# Side-chain changes in a minibinder against a Pseudomonadota toxin

The starting design is a 93-residue minibinder that lays its second and third helices against a toxin from Pseudomonadota. Nothing here has been measured in an assay: the structures and all effects on binding are a model's predictions.

Target sequence: MRFQYDPIKSATNLKKHRVSFADAEGALKDLLAVTVEDPDADDERRFVTVGLGSAGELLVVVWTERDDKCRLISARRATRRERKLYES

Starting design: MTLRERLEALRARPALKRDENRGLFILVSQAIDILAAMEELGDGDPPMMARMRRRLRVLARFMAPAIERSPISAEVRQQARTELAGVRRVGAQ

Predicted structure:
């Protein structure tokens, strides 16, 4: 799995959510992650992954595919409800 | 054929390679990866095996609506339903 991201979006995400995109890449590599397509995306396909980041926290990562790479859009820590789904 | 091999055959269908079916393709790929890891693990780590089976059950919950909503032929849809049943059975063991 190959990754890319906009450095400006990465910096904004780190400031807003305190989650690095480098950490979020771990969630996309997590064997036990669940990925679903966001049916409401208008301008490009979007996927949502719930999985363990490289730092060991459960993350919700929004990404798309471009040029056969995963382009990270945003990453945040999972809510309690989302964690229950992942751990059930 | 093993369930993993049947899922690989499903994933190889031209219909699953189309962009509009990318969500289903990803779910099938995740199930394949878990099944392959289960084959490698064997009896070596029962708690991890149990976690992998739970994840197959979660994946199956998302696969069901993805199969029904994807713009695929009736033949491919039926093949996907058959393989989903297999994923559910392995997850329930």

Binder helix 2 crosses the target's strands, meeting Thr35, Phe47, Trp63 and Glu65. Helix 3 covers target Leu32, Val34 and Val36 and reaches Tyr86 and Ser88 at the toxin's C-terminal end. Each design below is made from, and compared with, the best so far, called the incumbent.

## Helix 2 and the loop before it

I26H replaces a binder isoleucine that rests against target Thr35, Phe47 and Trp63. Predicted affinity rises, and this design becomes the incumbent. His26 still touches both aromatic rings and adds a hydrogen bond to target Glu65. That bond plausibly outweighs the hydrogen bonds that binder Gly23 and Gln30 lose in the new pose.

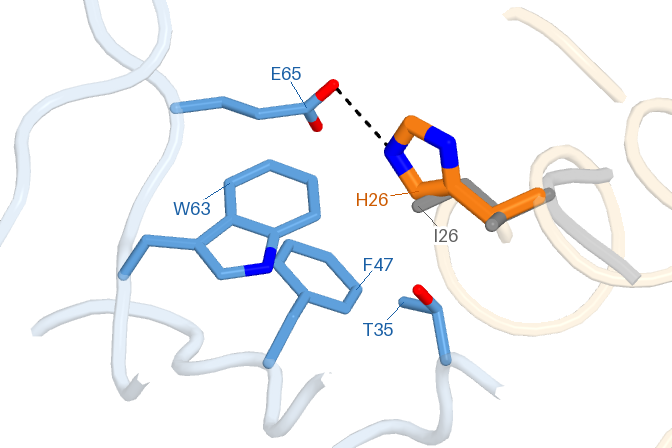
I26H beside target Thr35, Phe47, Trp63 and Glu65, with the old side chain in gray, the new one in orange and the target's residues in blue. These views use one predicted model apiece and draw its polar contacts as dashes; the description keeps to bonds found in a majority of the models.

D19K+E20D+A37L alters two loop residues and one in helix 2. Binder Asp19 makes a backbone hydrogen bond to target Arg45, which Glu20 only grazes, while binder Ala37 touches target Leu31. Predicted affinity falls, so the changes are dropped. Asp20 gains a salt bridge and a backbone hydrogen bond to Arg45, yet binder Ile34 loses its contact with Leu31. A new salt bridge does not guarantee a net gain, though no single change can be blamed here.

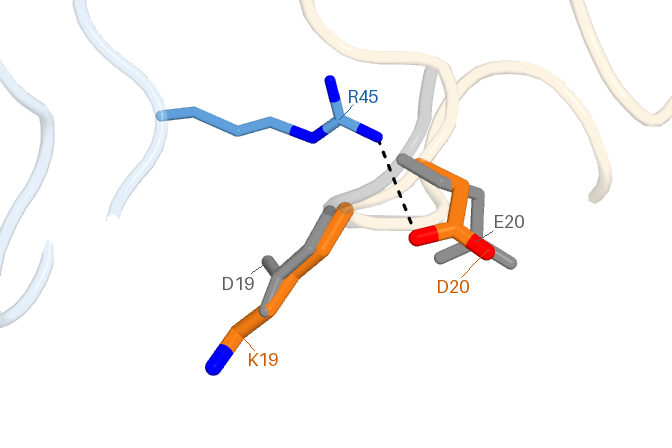
D19K and E20D near target Arg45.

## Across both helices

R51E reverses the charge of a helix 3 arginine that lies against target Leu32. Predicted affinity falls sharply, and the model cannot place the binder with confidence. Glutamate is shorter, so it may cover the leucine less well, and it may also be repelled by nearby target Glu87.

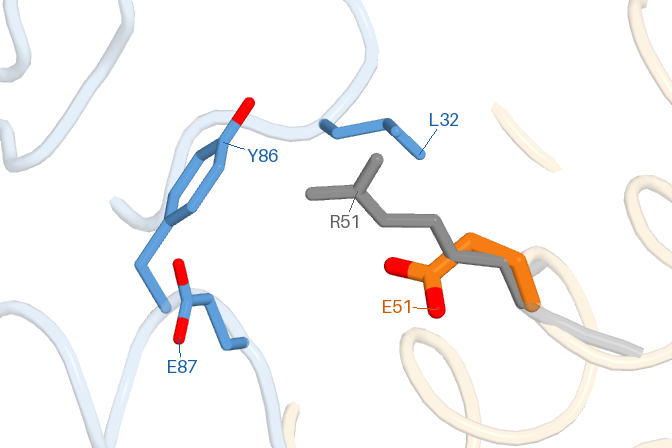
R51E laid onto the incumbent's pose, with target Leu32, Tyr86 and Glu87.

In R22I+Q30V+A37W, all the changes lie on helix 2. Binder Arg22 leans on target Phe47 and forms a salt bridge with Glu65, Gln30 bonds to the backbone of target Thr35, and Ala37 meets target Leu31. The result is a large fall in predicted affinity, with no dependable pose. Isoleucine and valine cannot make those polar links, a likely cost, although the bulky tryptophan could also contribute.

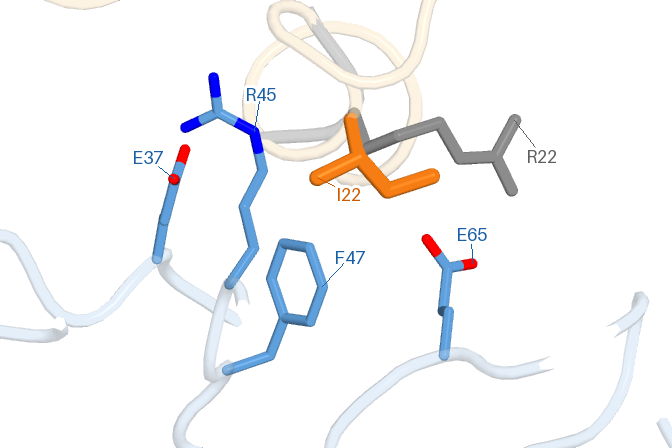
R22I overlaid on the incumbent's pose, among target Glu37, Arg45, Phe47 and Glu65.

R55M changes a helix 3 arginine that hydrogen-bonds to the backbone of target Leu32 and Tyr86 while lying against Leu32 and Val34. Predicted affinity falls steeply, and the binder's placement becomes uncertain. Methionine offers a long, flexible chain but no hydrogen-bond donor, which suggests that arginine's polar tip matters here.

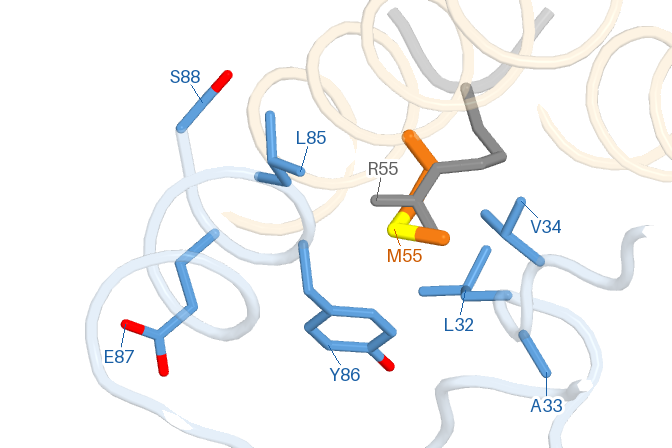
R55M with target Leu32, Val34, Tyr86 and their neighbors.

R51W+R54L+F62W reworks helix 3, where Arg51 touches target Leu32, Arg54 touches target Ser88, and Phe62 covers target Val34 and Val36. Predicted affinity falls far below the incumbent's. No reliable pose emerges. Two tryptophans may be too much bulk for this face, but their effects cannot be separated from the leucine's.

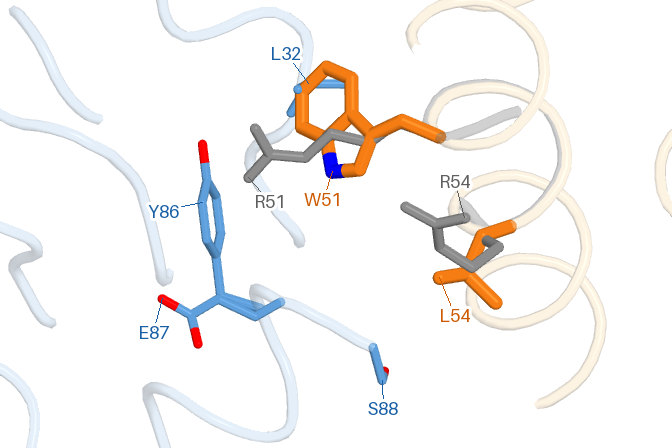
R51W and R54L laid onto the incumbent's pose, near target Leu32, Tyr86, Glu87 and Ser88.

R22P+R54F+R55Q replaces the binder arginines that meet, respectively, target Phe47 and Glu65, target Ser88, and the backbone of target Leu32 and Tyr86. A steep fall in predicted affinity follows, and the model finds no convincing arrangement. Several causes are plausible: proline removes a salt bridge and can distort a helix, while glutamine lacks arginine's reach.

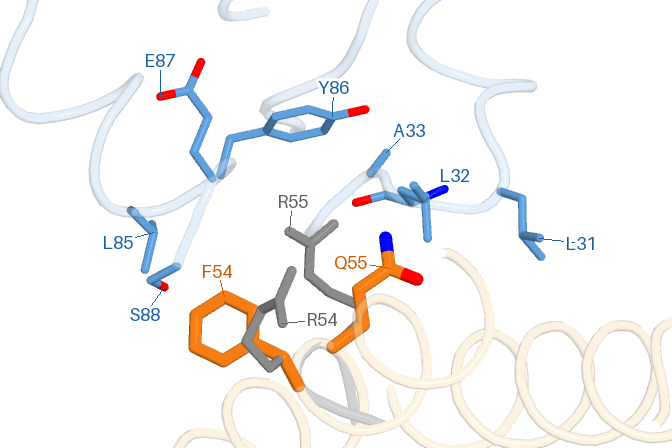
R55Q and R54F overlaid on the incumbent's pose, with target residues including Leu32, Tyr86 and Ser88.

E20R+L27F+D33N changes binder residues that only brush the target: Glu20 at target Arg45, Leu27 at target Thr35 and Val36, and Asp33 at target Leu31. Predicted affinity falls heavily, leaving no trustworthy pose. Arg20 might repel Arg45, or Phe27 might crowd the strand. A light contact does not necessarily mean there is room to spare.

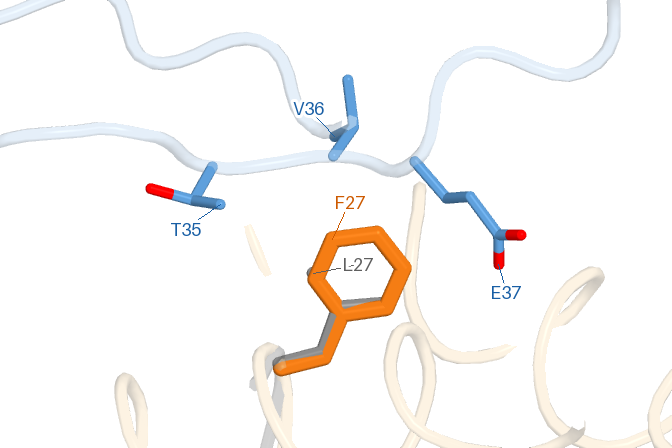
L27F laid onto the incumbent's pose, beside target Thr35, Val36 and Glu37.

R55P puts proline in place of the binder arginine that bridges the backbone of target Leu32 and Tyr86. Predicted affinity falls, though less than with methionine. Pro55 touches Leu32 but makes neither hydrogen bond. The interface rearranges: binder Arg54 now bonds to the Tyr86 backbone and binder Asp19 forms a salt bridge with target Arg45, while some packing against target Val34, Phe47 and Trp63 is lost. The substitute bonds may cushion the loss.

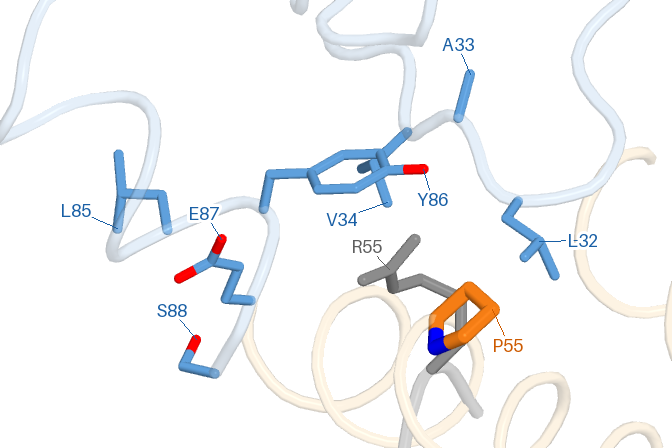
R55P near target Leu32, Val34 and Tyr86.

R55L tries leucine at the same site, where arginine both bonds to the target backbone and lies along target Leu32 and Val34. Predicted affinity falls a long way, and the pose is unresolved. Leucine suits helices and nonpolar neighbors, but those qualities apparently cannot replace the hydrogen bonds.

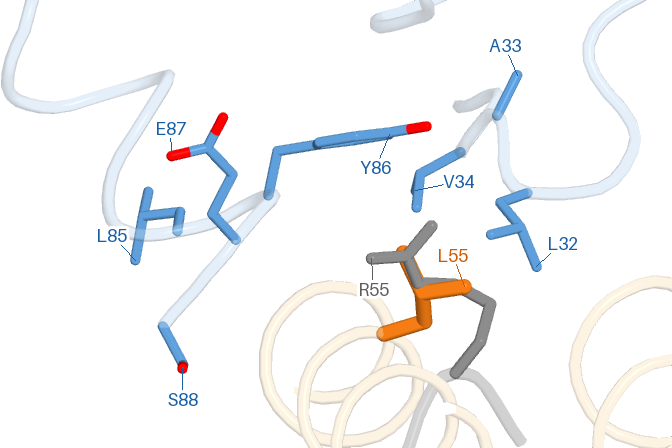
R55L with target Leu32 to Val34 and Leu85 to Ser88.

G23S adds a small side chain on helix 2, where glycine makes only glancing contact with target Glu37 and Phe47. The fall in predicted affinity is large. Ser23 presses against Glu37, and binder Arg22 loses its contact with Phe47. Glycine probably lets the helix approach the strands more closely than even serine allows.

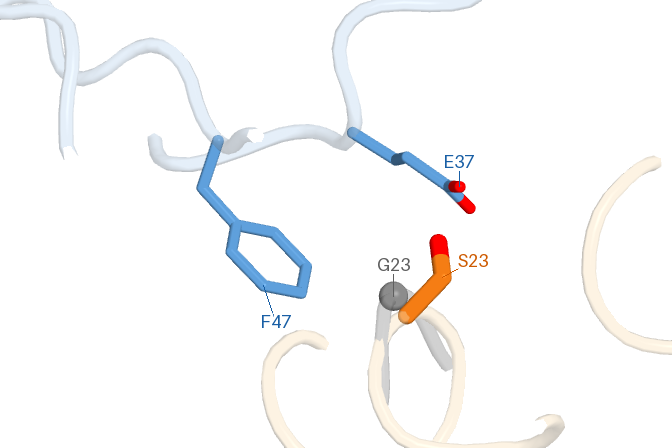
G23S beside target Glu37 and Phe47.

R55E places an acid where the binder's arginine donates hydrogen bonds to target Leu32 and Tyr86. Predicted affinity falls sharply, with no settled placement of the binder. Backbone carbonyl oxygens need donors, and a carboxylate would be expected to repel them.

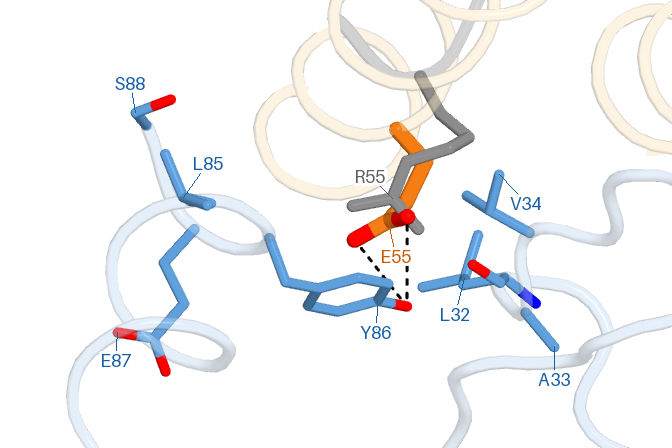
R55E with target Leu32, Val34, Tyr86 and Glu87.

H26F exchanges one ring for another at the binder position that touches target Phe47 and Trp63 and hydrogen-bonds to Glu65. Predicted affinity falls by a wide margin. Phe26 touches the same residues but cannot make the bond. With the earlier isoleucine comparison, this suggests that Glu65 favors a polar partner over a purely nonpolar cover.

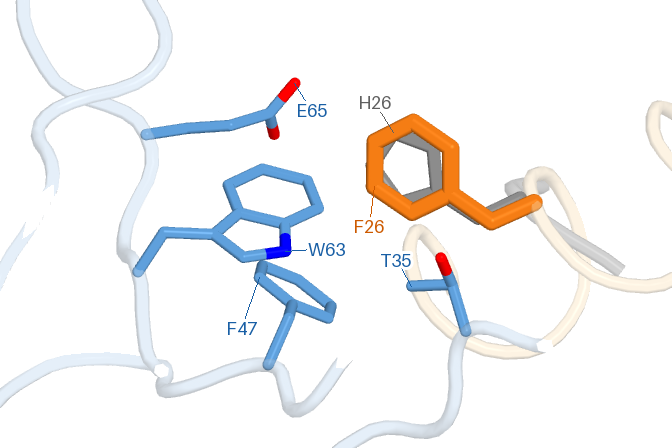
H26F among target Thr35, Phe47, Trp63 and Glu65.

## Helix 3 and its surroundings

The incumbent still carries only I26H. F62W, now on its own, enlarges the binder ring that sits on target Val34 and Val36. Predicted affinity falls. Trp62 keeps the contact with Val36 and loses Val34, perhaps because the larger ring fits this patch awkwardly.

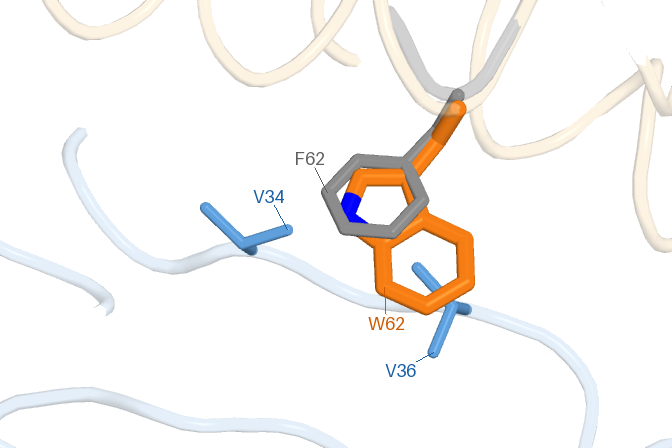
F62W over target Val34 and Val36.

R51Y substitutes an aromatic ring for the binder arginine alongside target Leu32. Predicted affinity falls greatly, and no pose can be trusted. Since neutral tyrosine fares as poorly as glutamate, repulsion alone is an insufficient explanation. Arginine's flexibility or positive charge may matter, but its modest contact does not explain so large an effect.

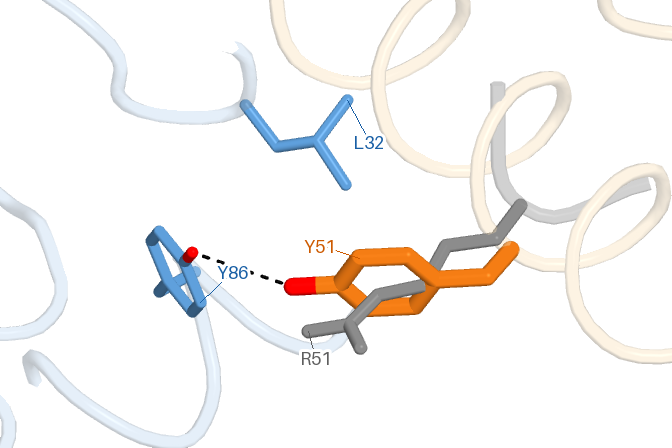
R51Y beside target Leu32 and Tyr86.

F62L puts a smaller nonpolar side chain where the binder's phenylalanine spans target Val34 and Val36. Predicted affinity holds about level, and the incumbent stays. Leu62, like tryptophan, retains only Val36. Losing Val34 therefore seems tolerable, and tryptophan's cost more likely comes from its size or shape.

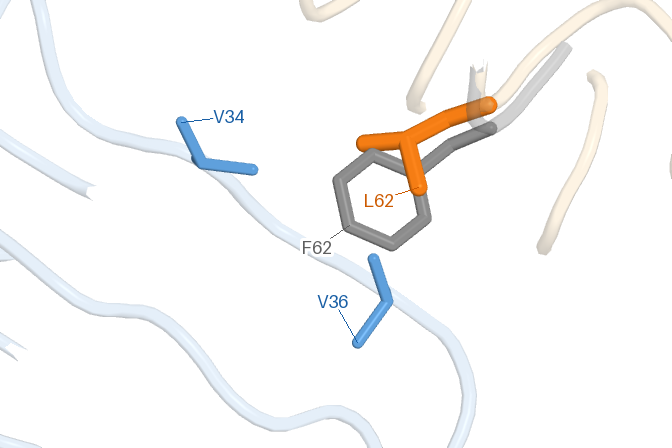
F62L over target Val34 and Val36.

R54G removes the binder side chain that rests on target Ser88. Predicted affinity rises, making this the new incumbent. Gly54 scarcely reaches Ser88, and the contacts do not explain the gain, particularly as glycine usually destabilizes helices. One possibility is relief of crowding or charge repulsion beside binder Arg51 and Arg55.

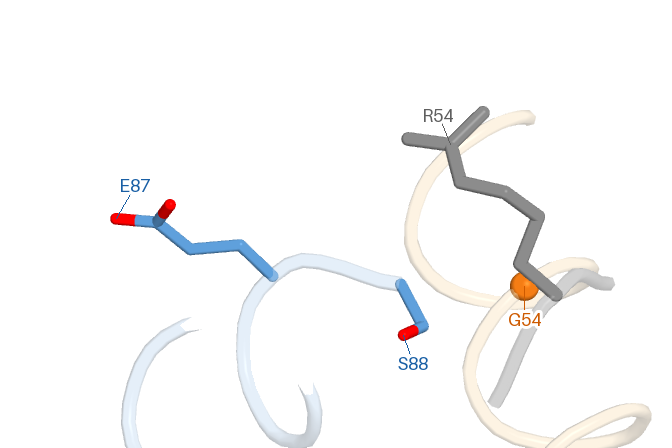
R54G near target Glu87 and Ser88.

F25W+V28I+M52Y changes two helix 2 residues with no consistent target contact, plus helix 3's Met52, which skims target Leu31 and Leu32. Predicted affinity rises, and all three changes are carried forward. Tyr52 settles against both leucines, while Trp25 and Ile28 still make no lasting contact. Better coverage of the leucines is a reasonable explanation, but the other changes could help through the binder's own fold, so the credit cannot be assigned.

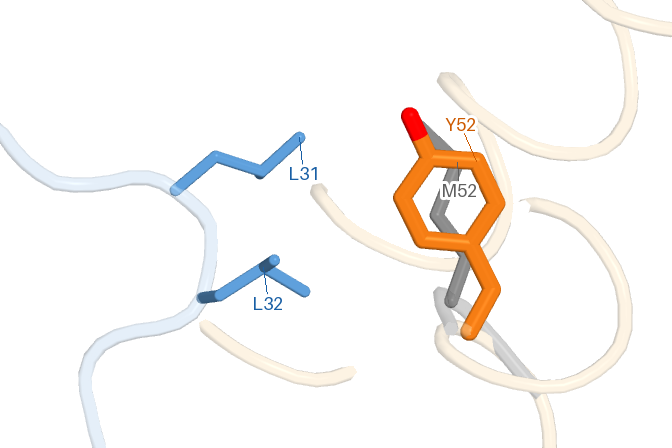
M52Y beside target Leu31 and Leu32.

## The whole interface

The best design overall is I26H+F25W+V28I+M52Y+R54G. Its predicted affinity is far above that of the start, and its interface is modelled with confidence.

Final design: MTLRERLEALRARPALKRDENRGLWHLISQAIDILAAMEELGDGDPPMMARYRGRLRVLARFMAPAIERSPISAEVRQQARTELAGVRRVGAQ

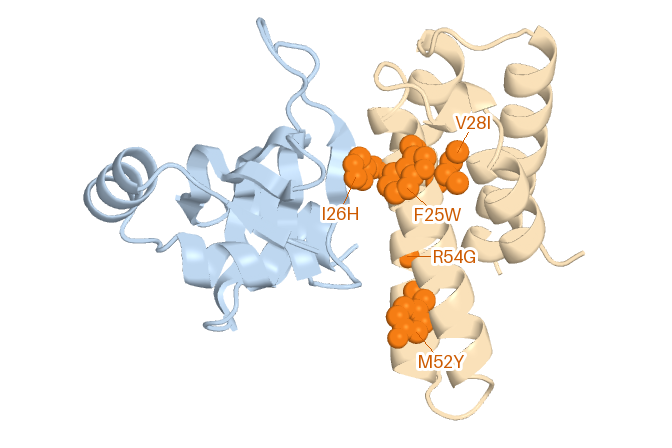
The final complex, with the target in pale blue, the binder in pale orange and the side chains that differ from the start as orange spheres.

Along binder helix 2, the predictions favor side chains that combine packing with a polar bond. Arg22 and His26 both lie on target Phe47 and engage Glu65, while Gln30 bonds to the backbone of target Thr35. The evidence is clearest for His26, since the other two are changed only in combinations. Binder position 23 appears to need the close approach that glycine allows.

Along helix 3, the predictions favor arginine at 55, linking the backbone of target Leu32 and Tyr86, and arginine at 51 beside Leu32. Nonpolar packing completes the surface: binder Ile34 and Tyr52 lie on the target's leucine-bearing loop, and binder Val58 and Phe62 meet target Val34 and Leu85. Position 62 accepts phenylalanine or leucine against target Val36, and position 54 does better with glycine than arginine.

The predictions disfavor replacing binder Arg51 or Arg55, putting a purely nonpolar residue at 26, adding a side chain at 23, or enlarging 62 to tryptophan.